A glutamate projected from a loop of the target, a BlaI/MecI/CopY family transcriptional regulator from the Bacillus cereus group, and met a lysine from each chain of an antibody Fv. Nearby, helices presented a serine and a hydrophobic patch of phenylalanine and valine.

Target sequence: MGNKQTKLTEREHKVLSFISYGKENAITVKDIIAVIGGTDEEIRAIVRRLIEKHGYLVGSSNRIGRSGYYRPETNEEKAEAVSKLEKRAAEILKRANIMRNLPL

Starting Fv: VH: QVQLVQSGAEVKKPGSSVKVSCKASGYTFTDHDMHWVRQAPGQGLEWIGVINLEYGTEAYNQKFKGRATITADKSTSTAYMELSSLRSEDTAVYYCARHAKRGRKRILYLDVWGQGTLVTVSS VL: QIQLTQSPSSLSASVGDRVTITCSASSSVNYMYWYQQKPGKAPKAWIYKTSNLESGVPSRFSGSGSGTDYTLTISSLQPEDFATYYCQQAAGPLFTFGGGTKVEIK

The two are predicted to dock like this:
């Protein structure tokens, strides 16, 4: 049965195949584009759909000199990946609240 | 026990194609990506491309995109690399090599190599 | 794509000498990998993830480095160590090899 119960497009399948297990194996959007072409926007949208539509666990790494996507191997890596998304969401909400209170 | 056995040497004319085979044994064929690397006489190693056998996807060195085609037959545990529009510069030993793995985690190197296939392109 | 420059391209040394081979990447990489190749033979995996020796590799070999600069060192060269050594890195599925360093015994 496994975690692939939804049908992936050909491009979604290709992107997933290049995202490896382990934070140390993170692949950048630039390197994915080097293999399959496309834009930064398209690749990021595909990763979002892999998570939200297709139920794949994908984290991001912010290592110095290299950021990218990986598949978490441990509950610690999963928790770290989730926490990064939560922190980003909190920063976005904080900015929206500041904007709400600014004059025209 | 883990073994990659390649097809025999070939002599080809310029403009033709060659297809090299690589039969795997001693492990589950679809568990490991398969790479192709060549080495011209007296020269270094040149990466050609890879097939991810779990997902059936390929990636190529841009130099070979459009000329190299990597395929596999899961039923015979055999990978293939075809190079078209051959030139004298394509004279080389062609290797298949297995992508290393520890559990589900890829280790980004080639742990098992085939014996090599000499392809000679001459008029 | 990342380019790897090995130095020197060849060297000649005596049994017992300390030999150092360098591999420089055009941009930062996470790990370096090394292969040994003897004439007429396929390459063998030698050092993985920068500093880990493959099974059967003698302890006189070591690997180190980070960022763009990596080394393979043989602490006391033996006659069986004459070979060509290649460094390699990967960016996802995309592999790159260095040009090789040929080690010859005097």

Every structure and effect described here came from computer prediction, not measurement. Binder residues are marked HC (heavy chain) or LC (light chain), unmarked residues belong to the target, and numbering is sequential along each chain.

Introducing LC Gly92Ser/Pro93Ser was predicted to lower binding sharply from the start. LC Pro93 had rested against Phe18 and Val35, with LC Gly92 grazing Ile27, but this candidate could not be placed reliably on the target. Polar serines probably suited the hydrophobic patch poorly, and replacing glycine and proline together may also have reshaped CDR-L3. The starting design remained the running best.

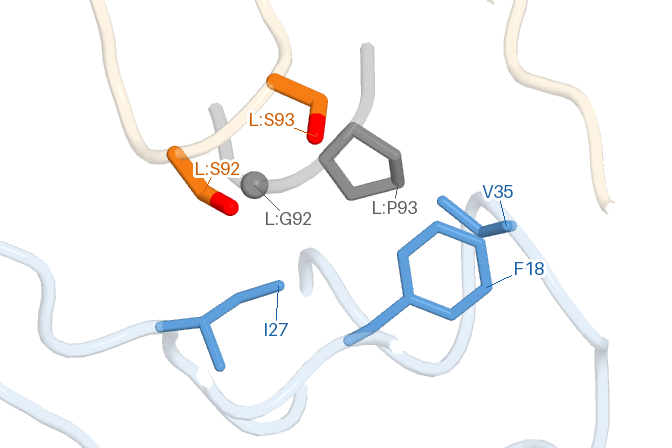
LC Gly92Ser/Pro93Ser, with old side chains in gray, new ones in orange, and target residues Phe18, Ile27 and Val35 in blue. In every panel, a dashed line is a polar contact in that particular model; the text follows the consensus of the predictions, so the two can differ.

LC Tyr31Phe/Ala91Ser on the binder sent predicted binding up against the running best. Removing the tyrosine hydroxyl cost a hydrogen bond to Glu24, but LC Ser91 formed one with Asp31, which alanine had only brushed. The new bond may have outweighed the old, although neither swap was tested alone. Both were carried forward.

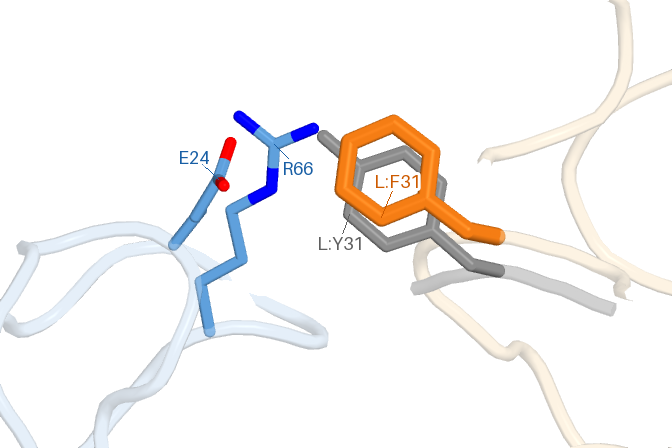
LC Tyr31Phe beside Glu24 and Arg66.

The computed call for HC Tyr55Asp/Arg106Gly was that binding was far down. HC Tyr55 had lain against His13, Leu16 and Ser17, and HC Arg106 had made a backbone hydrogen bond to Asn25. No dependable arrangement emerged after the swaps. Aspartate offers little of a ring's packing surface, and glycine may have loosened CDR-H3.

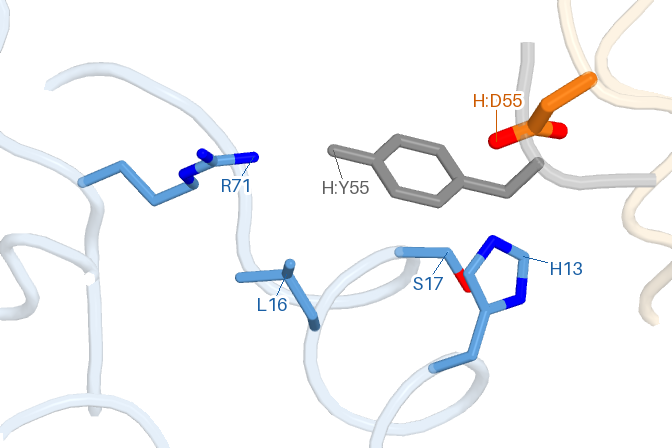
HC Tyr55Asp with His13, Leu16, Ser17 and Arg71.

With HC Tyr55Lys/Arg106Leu, binding was expected to be much poorer. HC Leu106 preserved the backbone bond to Asn25. HC Lys55 still touched His13 and Ser17, but lost the packing against Leu16 and the backbone bond to His13, while HC Asn52 lost its bond to Ser17. The contacts pointed toward a disturbed CDR-H2, where a flexible chain may have replaced a flat ring poorly.

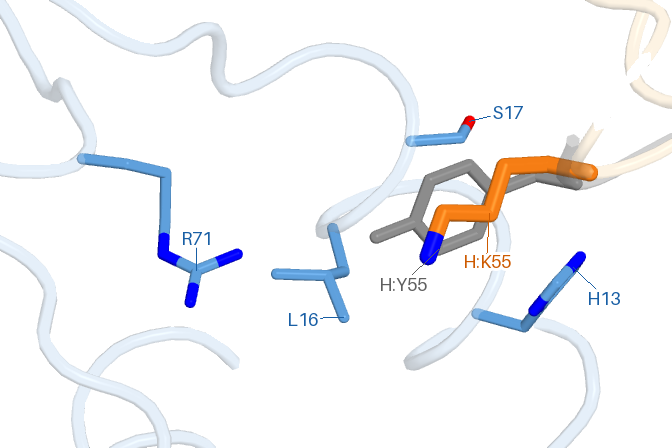
HC Tyr55Lys near His13, Leu16, Ser17 and Arg71.

Introducing HC Gly103Arg with LC Asn30Arg lowered modelled binding greatly. The glycine had made no lasting contact, and the asparagine had only skimmed Glu24 and Arg66. The new complex was too uncertain to interpret, so added bulk, or repulsion between LC Arg30 and the target's Arg66, remained only a possible cause.

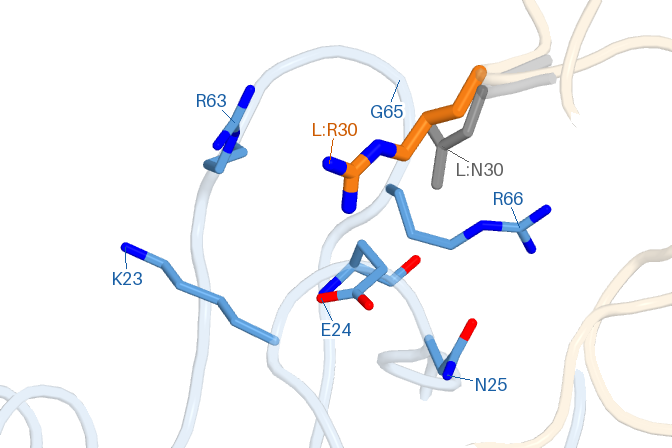
LC Asn30Arg with Lys23, Glu24, Arg63 and Arg66.

HC Lys105Arg with LC Ser91Asp took predicted binding down from the running best. HC Arg105 kept the lysine's salt bridges to Glu24 and Glu73 and added one to Glu77. However, LC Asp91 set a negative charge beside Asp31, where serine had offered a hydrogen bond. Repulsion between the carboxylates plausibly cost more than the arginine gained.

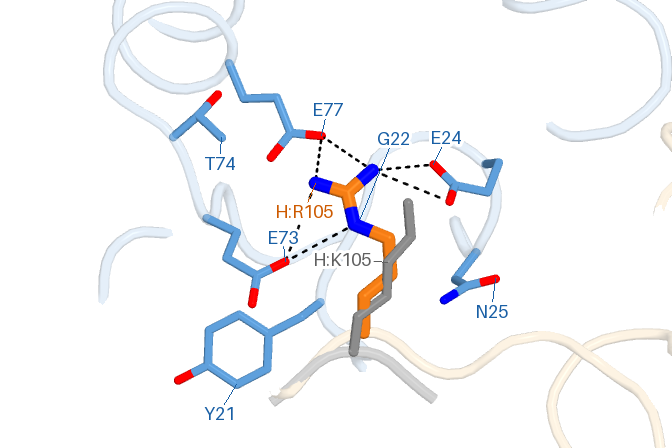
HC Lys105Arg among Gly22, Glu24, Glu73 and Glu77.

For HC Lys105His with LC Leu94Val, the prediction was that binding was down. Histidine, usually uncharged, made hydrogen bonds to Glu24, Asn25 and Glu73 in place of the lysine's salt bridges. The shorter LC Val94 scarcely reached Val35, and LC Ser91 lost its bond to Asp31. Weaker charge pairing and looser packing could each have contributed.

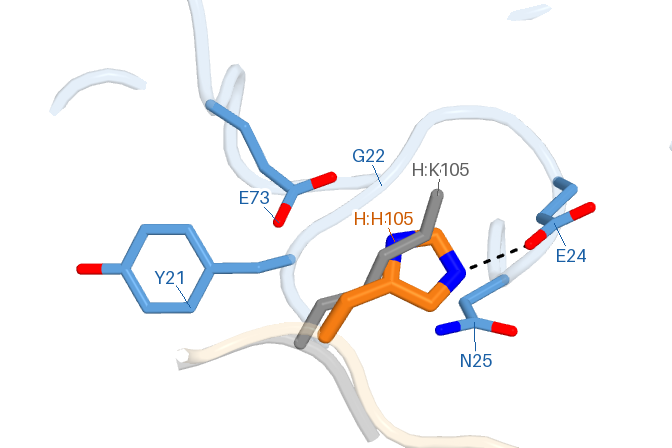
HC Lys105His beside Glu24, Asn25 and Glu73.

Once HC Leu108His and LC Pro93Phe were made, binding was expected to be poorer. HC His108 stayed at the margin near Asn25. LC Phe93 met Phe18 but not Val35, whereas proline had covered both, and HC Tyr55 lost its backbone bond to His13. The larger ring apparently fitted the patch less well, though the histidine could have shared the blame.

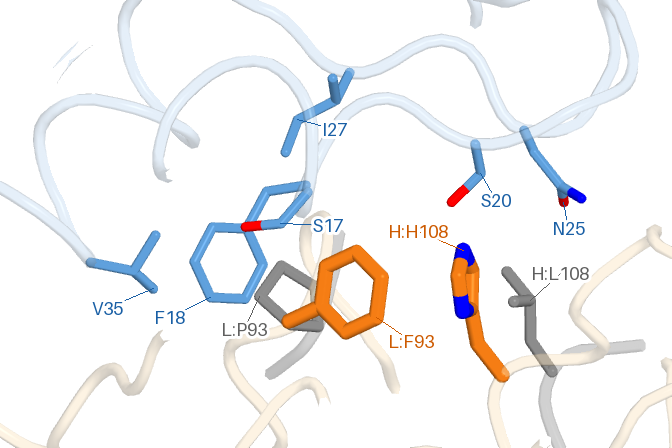
LC Pro93Phe and HC Leu108His with Phe18, Ser20, Asn25 and Val35.

Introducing HC Leu108Ile with LC Asn30Thr was predicted to lower binding steeply. Isoleucine grazed Asn25 just as leucine had, and threonine remained in faint contact with Glu24 while brushing Arg63 instead of Arg66. These small shifts did not explain so large a loss.

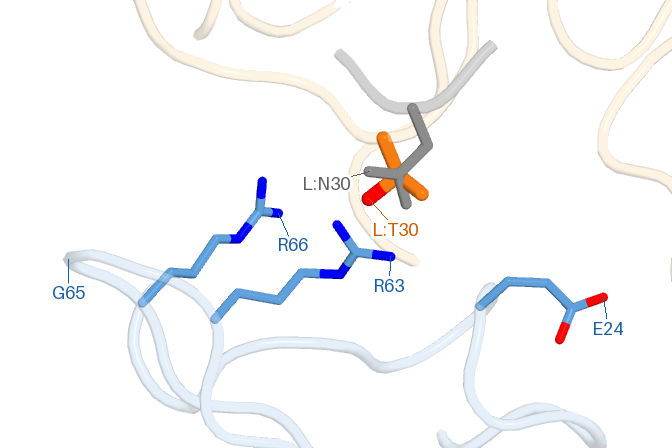
LC Asn30Thr near Glu24, Arg63, Gly65 and Arg66.

HC Glu58Thr/Leu108Lys on the binder left computed binding below the running best. Both positions kept their glancing contacts, the former with Phe18 and Val35 and the latter with Asn25. Elsewhere, LC Asn30 gained packing against Gly65, but LC Leu94 no longer packed against Val35 and HC Tyr55 lost its bond to His13, suggesting an indirect effect.

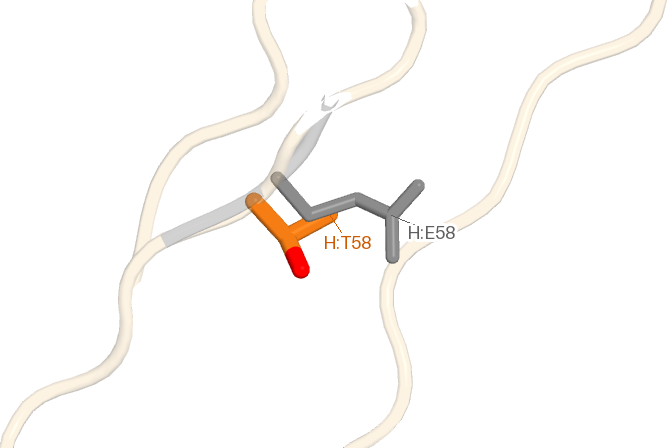
HC Glu58Thr, with no target residue near enough to draw.

The modelled call for HC Glu58Val with LC Phe31Gly was that binding was down. Valine skimmed Phe18 and Val35 as glutamate had, while glycine gave up the ring's light touch on Glu24. LC Pro93 lost its packing against Val35, and the bond from HC Tyr55 to His13 disappeared. The ring may have braced neighbouring loops, but its role was not isolated.

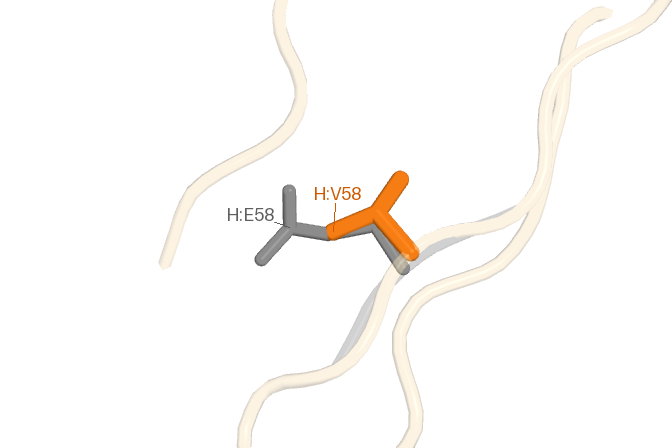
HC Glu58Val, with the target outside drawing range.

With HC Thr57Tyr and LC Asn30Trp in place, binding was expected to be far poorer. Tryptophan spread across Lys23, Glu24, Arg63 and Arg66, and tyrosine lay against Ser17 and Phe18. Yet the threonine's hydrogen bond to Ser17 vanished, along with those from HC Asn52 to Ser17 and HC Tyr55 to His13. The added surface seemingly could not repay the disruption of CDR-H2.

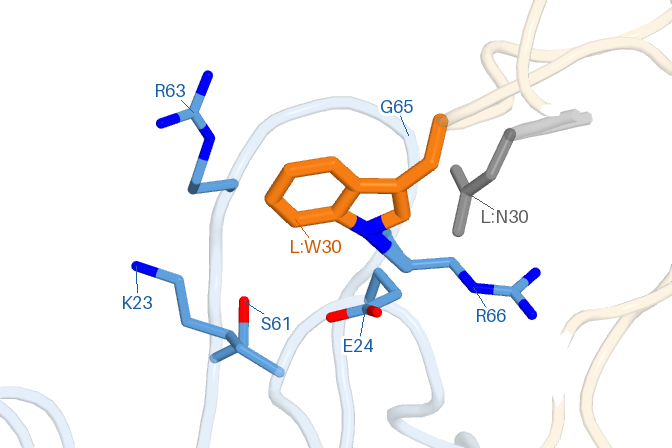
LC Asn30Trp with Lys23, Glu24, Arg63 and Arg66.

Introducing HC Arg104Glu with LC Gly92Glu cut predicted binding severely. HC Arg104 had both packed against Tyr21 and hydrogen-bonded to it, and LC Gly92 had sat close to Ile27 and Asp31. The candidate had no trustworthy binding geometry. Extra negative charge was probably unwelcome at a site bearing Glu24, Asp31 and Glu73.

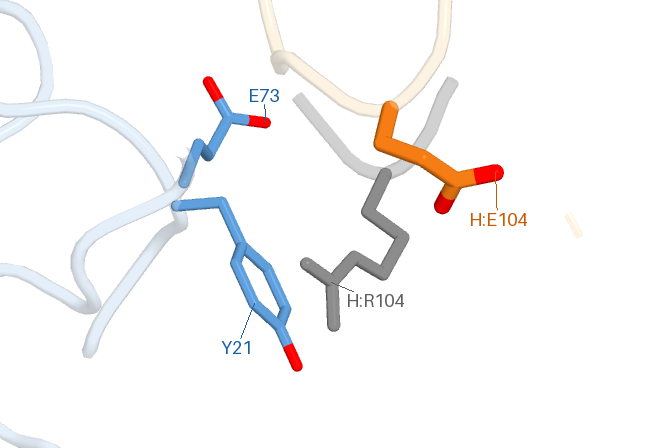
HC Arg104Glu beside Tyr21 and Glu73.

HC Gly56Asp/His99Leu on the binder moved predicted binding up from the running best. Neither position touched the target consistently before or after, so contacts offered no explanation. An effect on the shapes of CDR-H2 and CDR-H3 was conceivable. This candidate became the running best.

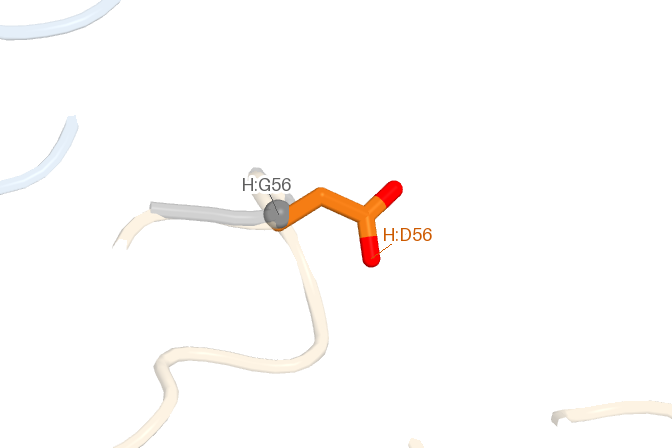
HC Gly56Asp, with no target residue close enough to show.

For HC Asn52Leu/Leu108Phe, the computed call was that binding was up. HC Leu52 exchanged a hydrogen bond to the Ser17 backbone for packing against Ser17 and Phe18, and HC Phe108 settled onto Asn25, which leucine had hardly reached. HC Ala59 gained contact with Phe18 and LC Asn30 bonded to the Gly65 backbone, although HC Tyr55 drew away from Leu16. Fuller packing probably accounted for the gain, and both swaps were kept.

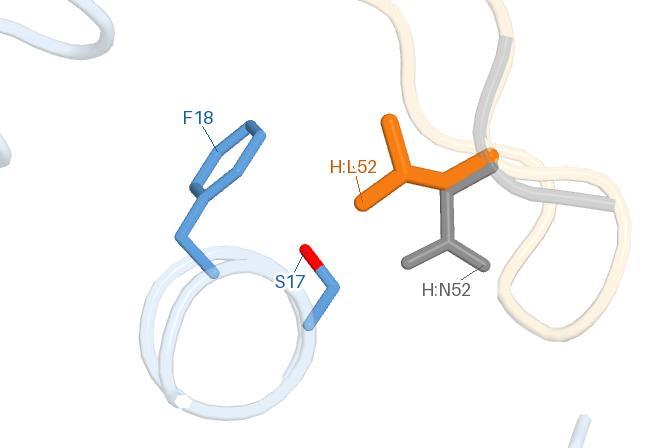
HC Asn52Leu next to Ser17 and Phe18.

Once HC Lys105Asp/Phe108Trp was made, binding was expected to be much poorer. The lysine had bridged Glu24 and Glu73 while the phenylalanine rested on Asn25, and their replacements yielded no reliable complex. An aspartate facing those glutamates was a likely source of repulsion, though tryptophan may also have been too large.

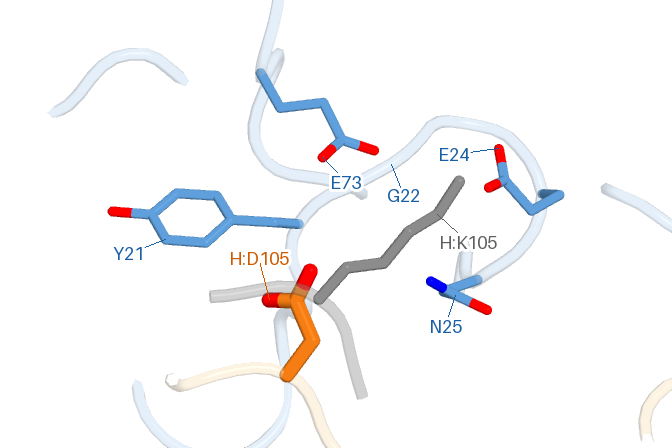
HC Lys105Asp with Glu24, Asn25 and Glu73.

Introducing HC Glu54Leu/Tyr55Ala was predicted to lower binding. HC position 54 made no stable contact in either form. HC Ala55 still touched His13 but lacked the tyrosine's packing against Ser17 and its hydrogen bonds to His13 and Arg71. HC Thr57 and HC Ala59 also changed packing partners, suggesting that the loop had resettled less favorably without the ring.

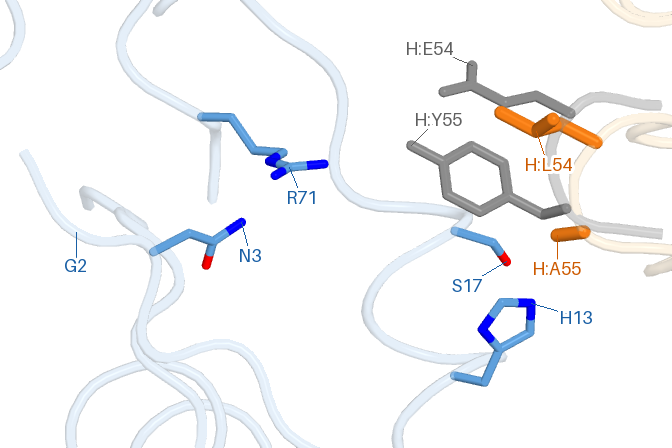
HC Glu54Leu/Tyr55Ala near His13, Ser17 and Arg71.

The best design overall combined HC Asn52Leu/Gly56Asp/His99Leu/Leu108Phe with LC Tyr31Phe/Ala91Ser. Its interface was modelled with confidence, and it was predicted to bind far better than the start.

Final Fv: VH: QVQLVQSGAEVKKPGSSVKVSCKASGYTFTDHDMHWVRQAPGQGLEWIGVILLEYDTEAYNQKFKGRATITADKSTSTAYMELSSLRSEDTAVYYCARLAKRGRKRIFYLDVWGQGTLVTVSS VL: QIQLTQSPSSLSASVGDRVTITCSASSSVNFMYWYQQKPGKAPKAWIYKTSNLESGVPSRFSGSGSGTDYTLTISSLQPEDFATYYCQQASGPLFTFGGGTKVEIK

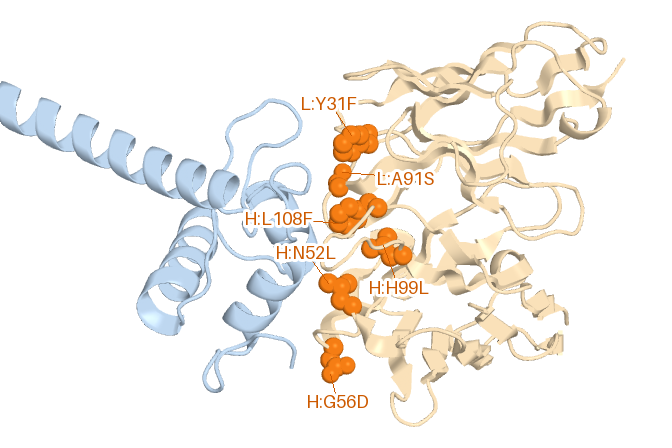
The final complex, with the target in pale blue, the binder in pale orange and side chains that differ from the start as orange spheres.

The predictions favored close packing against the target's helices and positive charge toward its acidic loops. On the helices, this meant tyrosine at HC 55 beside His13, a small hydroxyl-bearing residue at HC 57 for Ser17, and nonpolar cover over Phe18 and Val35 from HC Leu52, HC Ala59, LC Pro93 and LC Leu94. On the loops, HC Lys105 paired with Glu24 and Glu73, LC Lys49 and LC Phe31 flanked Glu24, and HC Arg104 held Tyr21. Asn25 took a backbone bond from HC Arg106 and an aromatic ring at HC 108, while LC Asn30 supplied a compact amide for the backbone around Gly65.

Because swaps came in pairs, preferences at single positions remained inferences. Within that limit, the predictions disfavored acidic residues at HC 104, HC 105, LC 91 and LC 92, removal of the ring at HC 55 or LC 31, bulky aromatics at HC 57 or LC 93, and replacement of LC Asn30, even where the newcomer covered more of the target.